# Nanobody mutations against a Cupriavidus DUF3562 domain-containing protein

Target, a DUF3562 domain-containing protein from Cupriavidus: MKHDSDEGRELEIRNVLINKWDPIGIKDVPEARDEYDSYIPAILELIERGADLDVLSSYLVWVEAERIGLPVRLAIAKEVANELLTHNRSH

Starting nanobody (VHH), the binder, with both chains numbered sequentially: QVQLQESGGGLVQAGGSLRLSCTVSGRDLGAVATGWFRQAAGKGREFVAAMELFNDTTYHTDSVKGRFTISKDSAKNTMYLQMNSLKPEDTAVYYCAHSSRLRGLNRPETYDNWGQGTQVTVSS

Predicted structure:
Amino acid sequence: MKHDSDEGRELEIRNVLINKWDPIGIKDVPEARDEYDSYIPAILELIERGADLDVLSSYLVWVEAERIGLPVRLAIAKEVANELLTHNRSH
Amino acid sequence: QVQLQESGGGLVQAGGSLRLSCTVSGRDLGAVATGWFRQAAGKGREFVAAMELFNDTTYHTDSVKGRFTISKDSAKNTMYLQMNSLKPEDTAVYYCAHSSRLRGLNRPETYDNWGQGTQVTVSS
């Protein structure tokens, strides 16, 4: 099964989510490296529509609170969103 | 297993109001948007309204804009469609649905989980 260029972008986003965001604390668990994969499509679509830092960080904190059920970490979410935008924004 | 169930349909006179509810049993962890569609007899499913779940962004088809309002109550795991100033042409089966995508929310194929529908009939 072949994918186009989206597979490379998905892997880059996965690595940022695991190494920089990691709300569950699983970055050193090799068997769990796909734990955040379900959030990648929405992140890509937000970046593609031109979401700014505030919008993308709002998505990450919403996932923390509403999907995972953890305390919100806004400062970390902003740092992660900024890295995602810097490496993936198309201009 | 995730199941969506609509309620609140019925018979109403033109100019009246109805509030449809969509209750989700289980947790649809992939869902990032919700939508309402309707299907009149002999027609395909028509987009009515959608909402992105992480923010307040909403979308409405032109024919319902200003009359219908989509909303949610996360504590009750319920979405709503408030329908005001109803017209006979609003008569249809109304369906709620969840999407794991944020793009193409006006298209039925974007949605992964669907309710069974509730009948709304608007009489003259």
């Amino acid at each position: 099964m072949k994918h186009d260029s989206d597979e490379g972008r998905e892997l880059e986003i996965r690595n940022v989510l695991i190494n920089k965001w990691d709300p569950i604390g699983i970055k050193d668990v090799p068997e769990a490296r796909d734990e955040y994969d379900s959030y990648i499509p929405a992140i890509l679509e937000l970046i593609e529509r031109g979401a700014d830092l505030d919008v993308l960080s709002s998505y990450l904190v919403w996932v923390e609170a509403e999907r995972i059920g953890l305390p919100v970490r806004l400062a970390i979410a902003k740092e992660v969103a900024n890295e995602l935008l810097t490496h993936n924004r198309s201009h | 297993q995730v199941q969506l169930q609509e309620s609140g349909g019925g018979l109403v006179q033109a100019g009246g109001s109805l509030r449809l509810s969509c209750t989700v049993s289980g947790r649809d962890l992939g869902a990032v948007a919700t939508g309402w569609f309707r299907q009149a007899a002999g027609k395909g499913r028509e987009f009515v309204a959608a909402m992105e779940l992480f923010n307040d962004t909403t979308y409405h088809t032109d024919s319902v804009k200003g009359r219908f309002t989509i909303s949610k109550d996360s504590a009750k795991n319920t979405m709503y469609l408030q329908m005001n100033s109803l017209k006979p042409e609003d008569t249809a089966v109304y369906y709620c649905a969840h999407s794991s995508r944020l793009r193409g929310l006006n298209r039925p194929e974007t949605y992964d989980n669907w309710g069974q529908g509730t009948q709304v009939t608007v009489s003259s």

Every structure and every verdict on binding here comes from computation, not from experiment.

## Candidate 1

What do Tyr59→Arg in the binder's CDR2 and Arg101→Ser in its CDR3 do to the starting design?

The modelled interaction gets much weaker, and no reliable bound structure emerges. In the starting design, binder Tyr59 only grazes target Arg49, while Arg101 lies against target Glu45 and forms a salt bridge with it. Serine cannot supply that charge, and a new arginine near Arg49 may be repelled, so either mutation could be responsible. The starting design remains the running best.

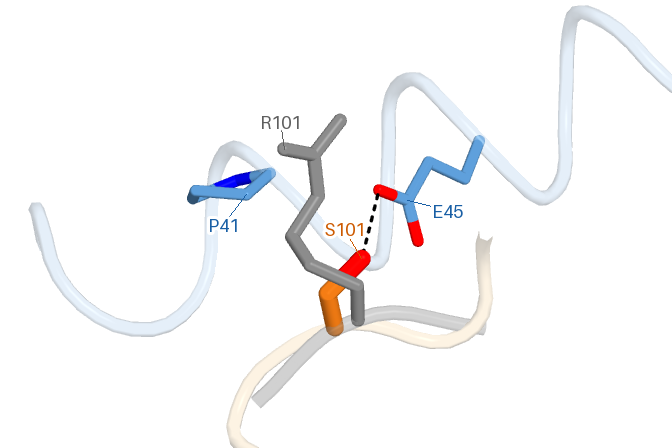
Binder Arg101→Ser near target Pro41 and Glu45, with the old side chain gray, the new one orange and target residues blue. Throughout, dashed lines are the polar contacts of just the one model drawn; the text follows the consensus of the predictions, so the two can differ.

## Candidate 2

How does the binder fare with Asp28→Glu, Leu29→Arg and Gly30→Asp, all in CDR1?

It is more likely to bind, by the model. Previously, Asp28 and Leu29 only brush target Arg67, and Gly30 has no lasting contact. Now the longer Glu28 rests against Arg67, forming a salt bridge and a backbone hydrogen bond. Arg29 pairs with target Glu35, and Asp30 sits against target Ser38. Matching opposite charges plausibly helps, though no single mutation can take the credit. All three carry forward into the new running best.

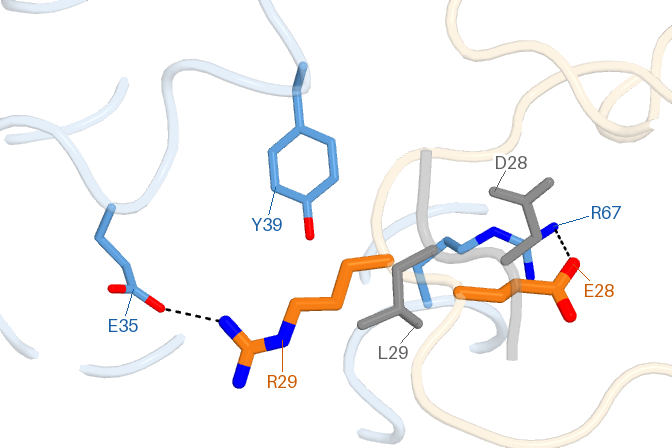
Binder Leu29→Arg and Asp28→Glu with target Glu35, Tyr39 and Arg67.

## Candidate 3

What follows from Arg29→Trp in CDR1 together with Glu52→Asp in CDR2?

The pair is predicted to destabilize the complex severely, leaving its arrangement uncertain. Tryptophan cannot reproduce the salt bridge from binder Arg29 to target Glu35. Aspartate keeps the charge of binder Glu52 but is one carbon shorter, and may fall short of its partner, target Arg49. Neither mutation is kept.

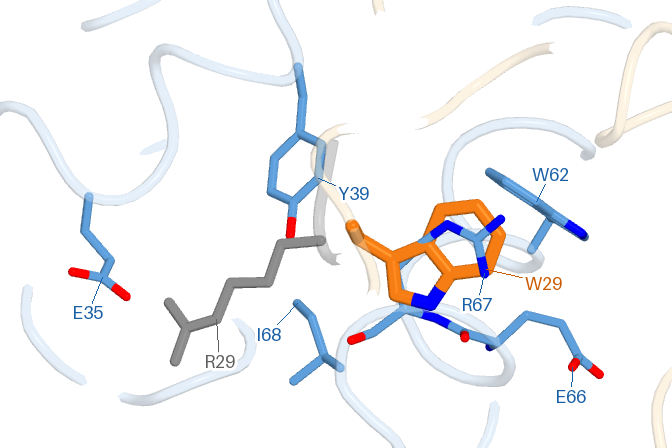
Binder Arg29→Trp laid onto the earlier pose, near target Glu35, Tyr39, Trp62 and Arg67.

## Candidate 4

What is the effect of Leu102→Gln alone, in CDR3?

By the model, this candidate is far less likely to bind, and it has no dependable placement on the target. Binder Leu102 nestles against target Ala42 and Leu46 and makes a backbone hydrogen bond to Glu45. Glutamine is similar in size, but its amide needs hydrogen-bond partners, which those nonpolar side chains cannot offer. That mismatch probably explains the loss, and leucine stays.

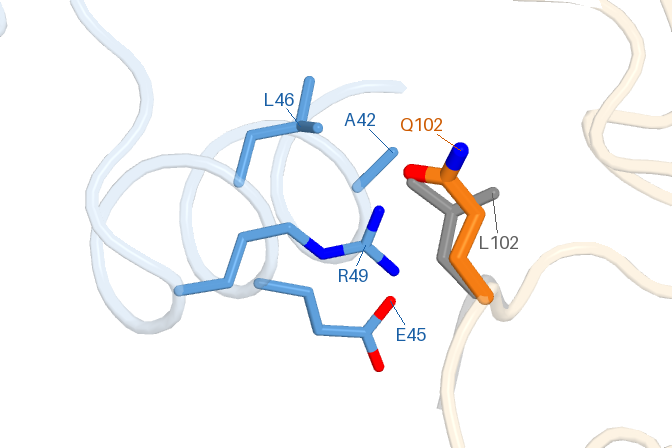
Binder Leu102→Gln laid onto the earlier pose, with target Ala42, Glu45, Leu46 and Arg49.

## Candidate 5

What happens with Val32→Asp in CDR1 and Leu53→Trp in CDR2?

The modelled interaction gets far weaker, with no trustworthy structure to inspect. Binder Val32 lies at the edge of contact with target Ala42, Tyr59 and Trp62, while Leu53 leans on Trp62 and makes a backbone hydrogen bond to it. Aspartate may bury a charge in largely nonpolar surroundings, and tryptophan may not fit where leucine does. The running best is unchanged.

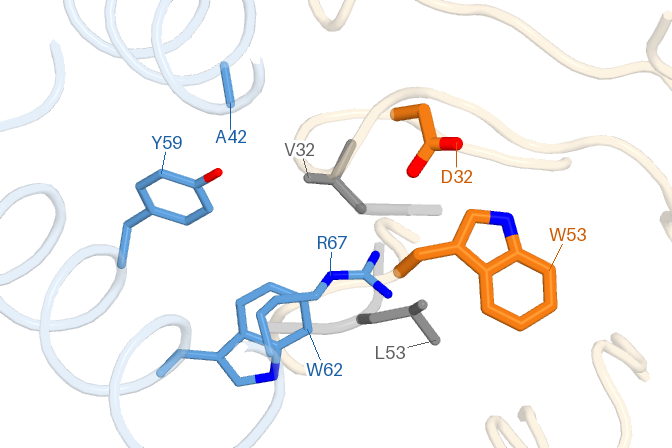
Binder Leu53→Trp and Val32→Asp with target Ala42, Tyr59, Trp62 and Arg67.

## Candidate 6

How do Asp30→Thr in CDR1 and Leu53→Ser and Asn55→Ala in CDR2 affect the design?

Together they are predicted to destabilize the complex greatly, and the binder finds no convincing position. In the running best, binder Asp30 contacts target Ser38, Leu53 contacts Trp62, and Asn55 just skims Arg49. Small, polar serine seems a poor substitute for leucine against an aromatic ring, but the three effects cannot be separated. All are dropped.

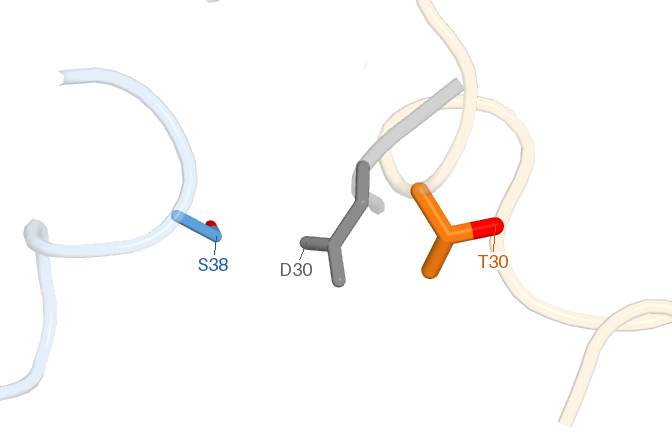
Binder Asp30→Thr laid onto the earlier pose, beside target Ser38.

## Candidate 7

What comes of pairing Glu28→Asp in CDR1 with Glu52→Ile in CDR2?

Binding becomes much less likely, by the model, and the docking is unreliable. Both binder glutamates form salt bridges, Glu28 with target Arg67 and Glu52 with target Arg49. The starting design docks with Asp28, which casts more suspicion on the uncharged Ile52, although the neighboring CDR1 residues differ here. Both glutamates stay.

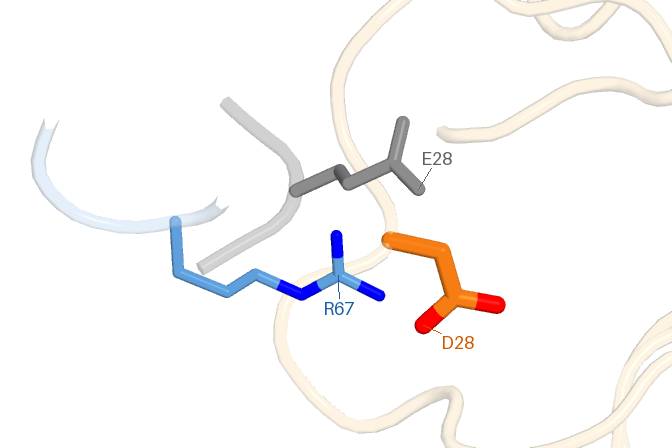
Binder Glu28→Asp beside target Arg67.

## Candidate 8

And if Glu52→Ile is combined with Arg29→Pro in CDR1?

Here the modelled interaction gets much weaker, and no clear complex forms. The binder gives up the charges that pair Arg29 with target Glu35 and Glu52 with target Arg49. Proline also restricts the backbone and could reshape CDR1. Either position may account for the result, and the running best stands.

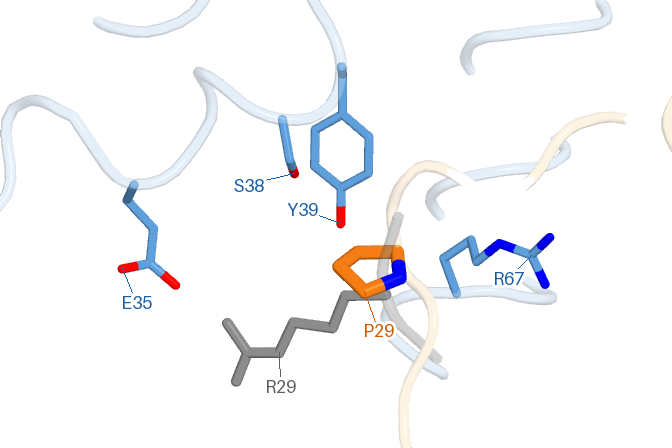
Binder Arg29→Pro with target Glu35, Ser38, Tyr39 and Arg67.

## Candidate 9

What do Arg101→Asn and Leu102→Arg, neighbors in CDR3, do?

A large destabilization of the complex is predicted, with no credible bound arrangement. Binder Arg101 lies along target Pro41 and Glu45 and forms a salt bridge with the latter, which neutral asparagine cannot do. The positive charge moves to position 102, where leucine meets target Ala42 and Leu46. As with glutamine, a polar group probably suits that patch badly. Neither mutation carries forward.

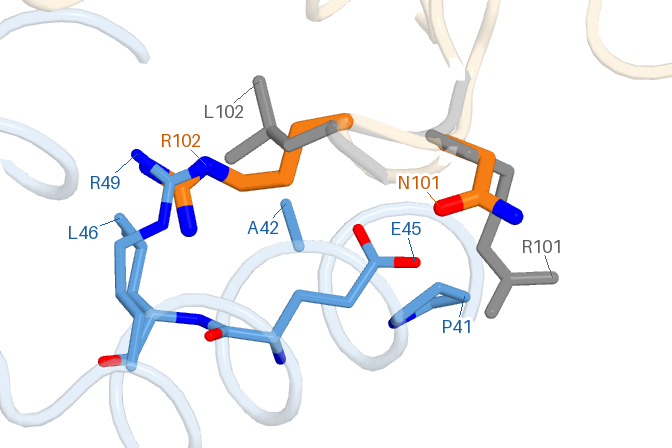
Binder Leu102→Arg and Arg101→Asn laid onto the earlier pose, with target Pro41, Ala42, Glu45, Leu46 and Arg49.

## Candidate 10

How does the design respond to Tyr59→Met in the binder's CDR2?

The modelled interaction stays about as strong. Binder Tyr59 has only a glancing contact with target Arg49, and methionine makes no consistent contact at all. The salt bridge from binder Glu28 to target Arg67 also disappears, at little apparent cost. Position 59 seems peripheral, which hints that candidate 1 suffers from losing Arg101 or from the new charge at 59. The running best keeps its tyrosine.

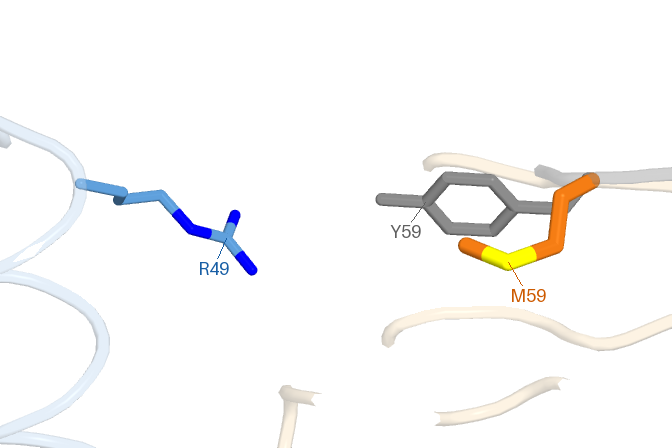
Binder Tyr59→Met beside target Arg49.

## Candidate 11

What results from Arg29→Pro in CDR1 with Glu52→Gln in CDR2?

The model rates this binder far less likely to bind and cannot place it with confidence. Glutamine keeps the length of binder Glu52 but lacks the charge for its salt bridge with target Arg49, while proline again removes the partner of target Glu35. Every candidate so far that alters Glu52 fares badly, yet each also alters CDR1, so its importance remains an inference. Both mutations are discarded.

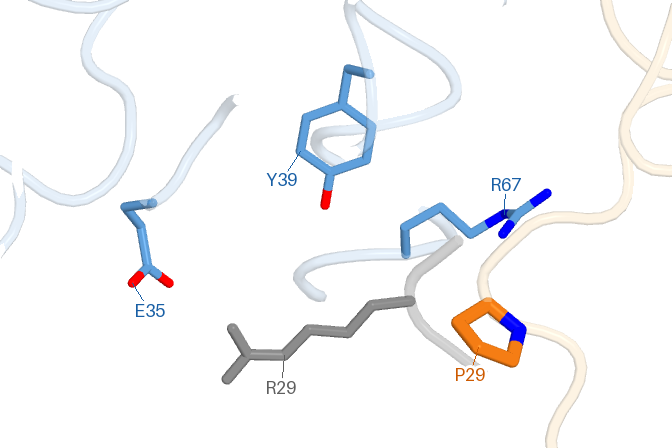
Binder Arg29→Pro near target Glu35, Tyr39 and Arg67.

## Candidate 12

What does Phe54→Val in CDR2 do by itself?

It makes the modelled interaction far weaker, and the binder's position becomes uncertain. Binder Phe54 fits among target Leu46, Val55, Tyr59 and Trp62, a cluster of aliphatic and aromatic side chains. Valine is also hydrophobic, but it is much smaller and has no ring, so it probably leaves this space underfilled. Phenylalanine is retained.

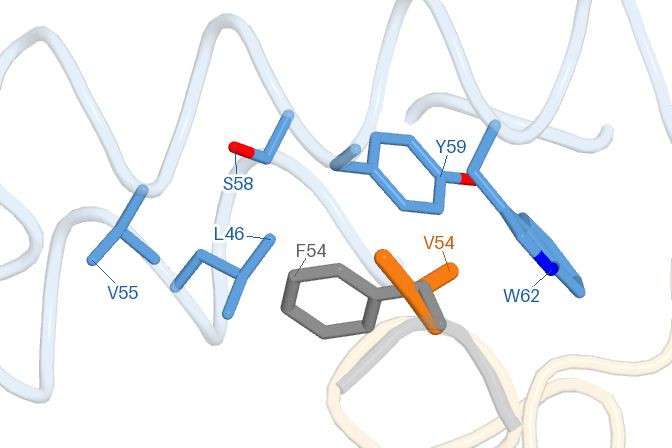
Binder Phe54→Val laid onto the earlier pose, with target Leu46, Val55, Ser58, Tyr59 and Trp62.

## Candidate 13

How do Glu28→Tyr and Arg29→Tyr in CDR1 and Ser100→Tyr in CDR3 fare together?

They are predicted to destabilize the complex sharply. Binder Tyr28 only brushes target Arg67, which Glu28 engages closely. Tyr29 rests on Arg67 in place of a salt bridge to Glu35, and Tyr100, like the serine, hardly reaches Pro41.

Elsewhere, binder Arg101 loses its hold on target Glu45. Leu102 now lies against Glu45, and its backbone hydrogen bond switches from that residue to Arg49. The added rings apparently fail to repay the lost charge pairs, and none is kept.

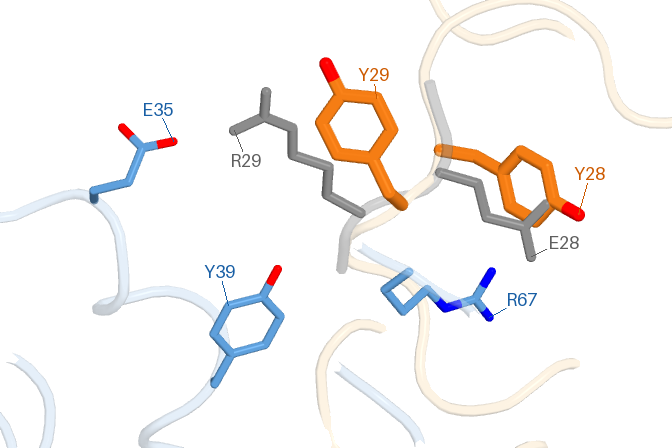
Binder Arg29→Tyr and Glu28→Tyr with target Glu35, Tyr39 and Arg67.

## Candidate 14

What is the outcome of Leu102→Pro in CDR3?

The modelled interaction gets weaker, though the binder still docks. Proline keeps leucine's contacts with target Ala42 and Leu46 and also lies against Glu45. The backbone hydrogen bond to Glu45 vanishes, consistent with proline's lack of an amide hydrogen, and one to Arg49 appears.

Binder Arg103 gains a salt bridge to Glu45, but in CDR1, Glu28 and Arg29 lose their salt bridges and Asp30 leaves target Ser38. Proline's nonpolar ring may suit the patch while its rigidity shifts the whole binder. The running best keeps leucine.

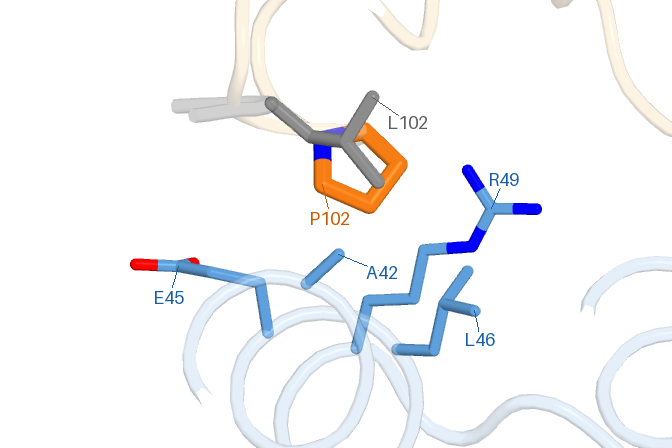
Binder Leu102→Pro with target Ala42, Glu45, Leu46 and Arg49.

## Candidate 15

What happens when the only mutation is Asn55→Met in CDR2?

By the model, the design is much less likely to bind, and no reliable complex is found. Binder Asn55 makes only marginal contact with target Arg49, so the contacts do not explain a loss this large. Asparagine often supports tight turns and might help position the adjacent Phe54, but that is conjecture. Asn55 stays.

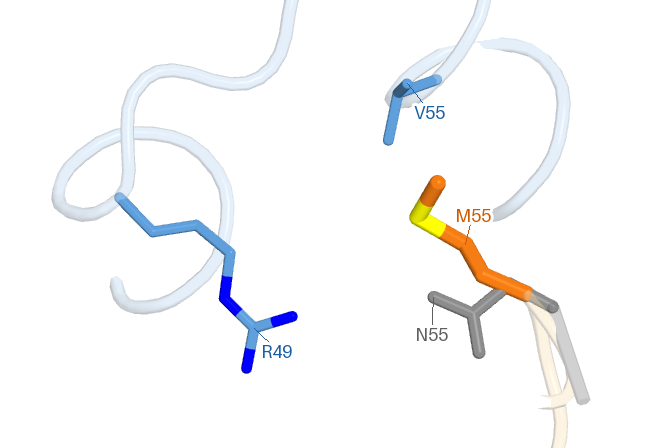
Binder Asn55→Met laid onto the earlier pose, near target Arg49 and Val55.

## Candidate 16

How does Leu53→Ile in CDR2 change the picture?

This mutation is predicted to destabilize the complex greatly. Binder Ile53 still rests on target Trp62, but leucine's backbone hydrogen bond to that residue is gone, and binder Phe54 loses touch with target Val55. Isoleucine branches closer to the backbone, which may nudge the loop out of place. With tryptophan and serine also appearing in poor candidates, leucine's particular shape seems to matter, and it is retained.

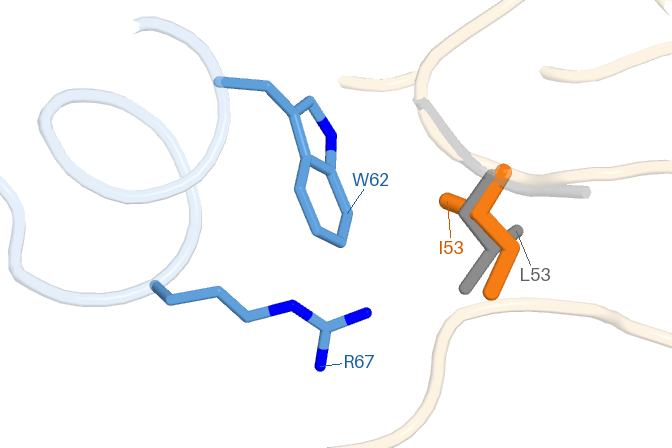
Binder Leu53→Ile with target Trp62 and Arg67.

## Candidate 17

What do Leu53→Trp and Phe54→Trp, side by side in CDR2, produce?

The modelled interaction gets far weaker, with no well-defined bound structure. Binder Leu53 and Phe54 both contact target Trp62, and Phe54 also meets target Leu46, Val55 and Tyr59. Two bulky indole rings may overcrowd this shared surface, though neither is tested alone. The running best is unchanged.

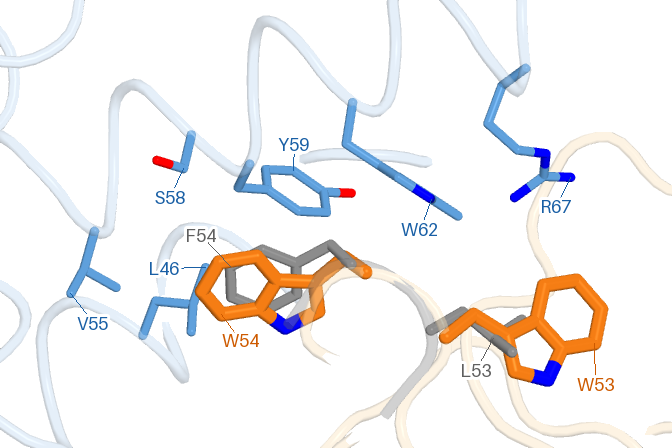
Binder Phe54→Trp and Leu53→Trp with target Leu46, Val55, Ser58, Tyr59, Trp62 and Arg67.

## Candidate 18

What follows from Val32→Gln in CDR1 and Arg103→Glu in CDR3?

The pair is predicted to stabilize the complex. Where valine hardly reaches the target, binder Gln32 lies against target Ala42 and Tyr59 and hydrogen-bonds to the tyrosine. Unlike the aspartate in candidate 5, it offers reach and polarity without charge.

Binder position 103 trades arginine's salt bridge with target Glu48 for glutamate's with Arg49, and also rests against Glu45. Leu102 gains a backbone hydrogen bond to Arg49, while Glu28 loses its salt bridge and backbone hydrogen bond to Arg67. The credit cannot be divided, and both mutations join the running best.

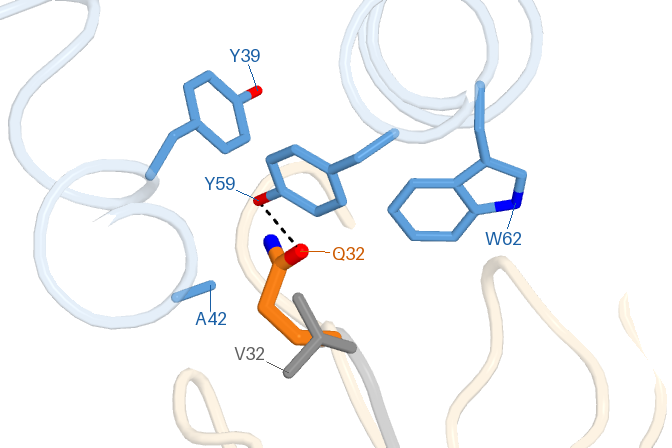
Binder Val32→Gln with target Tyr39, Ala42, Tyr59 and Trp62.

## Candidate 19

What is the effect of Leu102→Ile in CDR3?

The modelled interaction gets stronger. Binder Ile102 keeps the backbone hydrogen bonds to target Glu45 and Arg49 and the contact with Leu46. It leaves Ala42 and lies against Glu45 and Arg49 instead. Elsewhere, binder Arg29 settles against target Arg67, and Phe54 exchanges target Leu46 and Val55 for Ser58.

Isoleucine is nonpolar, unlike glutamine or arginine, and keeps the amide hydrogen that proline lacks. Its branching probably fits this helix surface better than leucine's. This candidate becomes the running best.

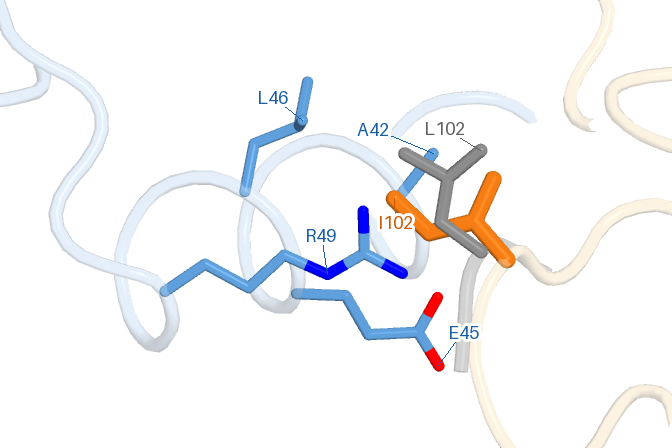
Binder Leu102→Ile with target Ala42, Glu45, Leu46 and Arg49.

## The best design and what the target wants

Candidate 19 is the best overall, combining Asp28→Glu, Leu29→Arg, Gly30→Asp, Val32→Gln, Leu102→Ile and Arg103→Glu. By the model, it is far more likely to bind than the starting design, and its interface is predicted with confidence.

Its sequence: QVQLQESGGGLVQAGGSLRLSCTVSGRERDAQATGWFRQAAGKGREFVAAMELFNDTTYHTDSVKGRFTISKDSAKNTMYLQMNSLKPEDTAVYYCAHSSRIEGLNRPETYDNWGQGTQVTVSS

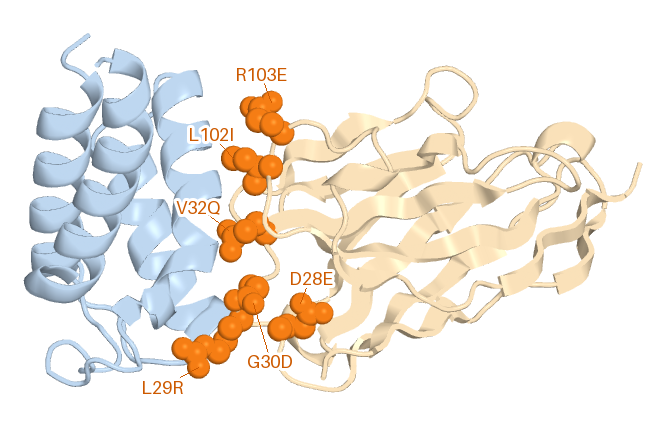
The whole final complex, with the target pale blue, the binder pale orange and side chains that differ from the start as orange spheres.

On this mostly helical site, the predictions favor closely fitted hydrophobic side chains: binder Leu53 on target Trp62, Phe54 against target Ser58, Tyr59 and Trp62, and Ile102 beside target Leu46, its backbone hydrogen-bonded to Glu45 and Arg49.

Around that core they favor complementary charges, with binder Arg29 facing target Glu35, Arg101 facing Glu45, and Glu52 and Glu103 facing Arg49. Binder Asp30 and Gln32 supply hydrogen bonds to target Ser38 and Tyr59, while Glu28 and Ala31 make backbone hydrogen bonds to Arg67. The evidence for these charged and polar side chains comes from grouped mutations, so their individual value is less certain.

The predictions argue against shrinking binder Phe54, replacing Leu53 even with isoleucine, placing a polar residue or proline at 102, or putting methionine at 55. More tentatively, they discourage crowding CDR2 with tryptophans or giving up the charge pairs at binder positions 29, 52 and 101.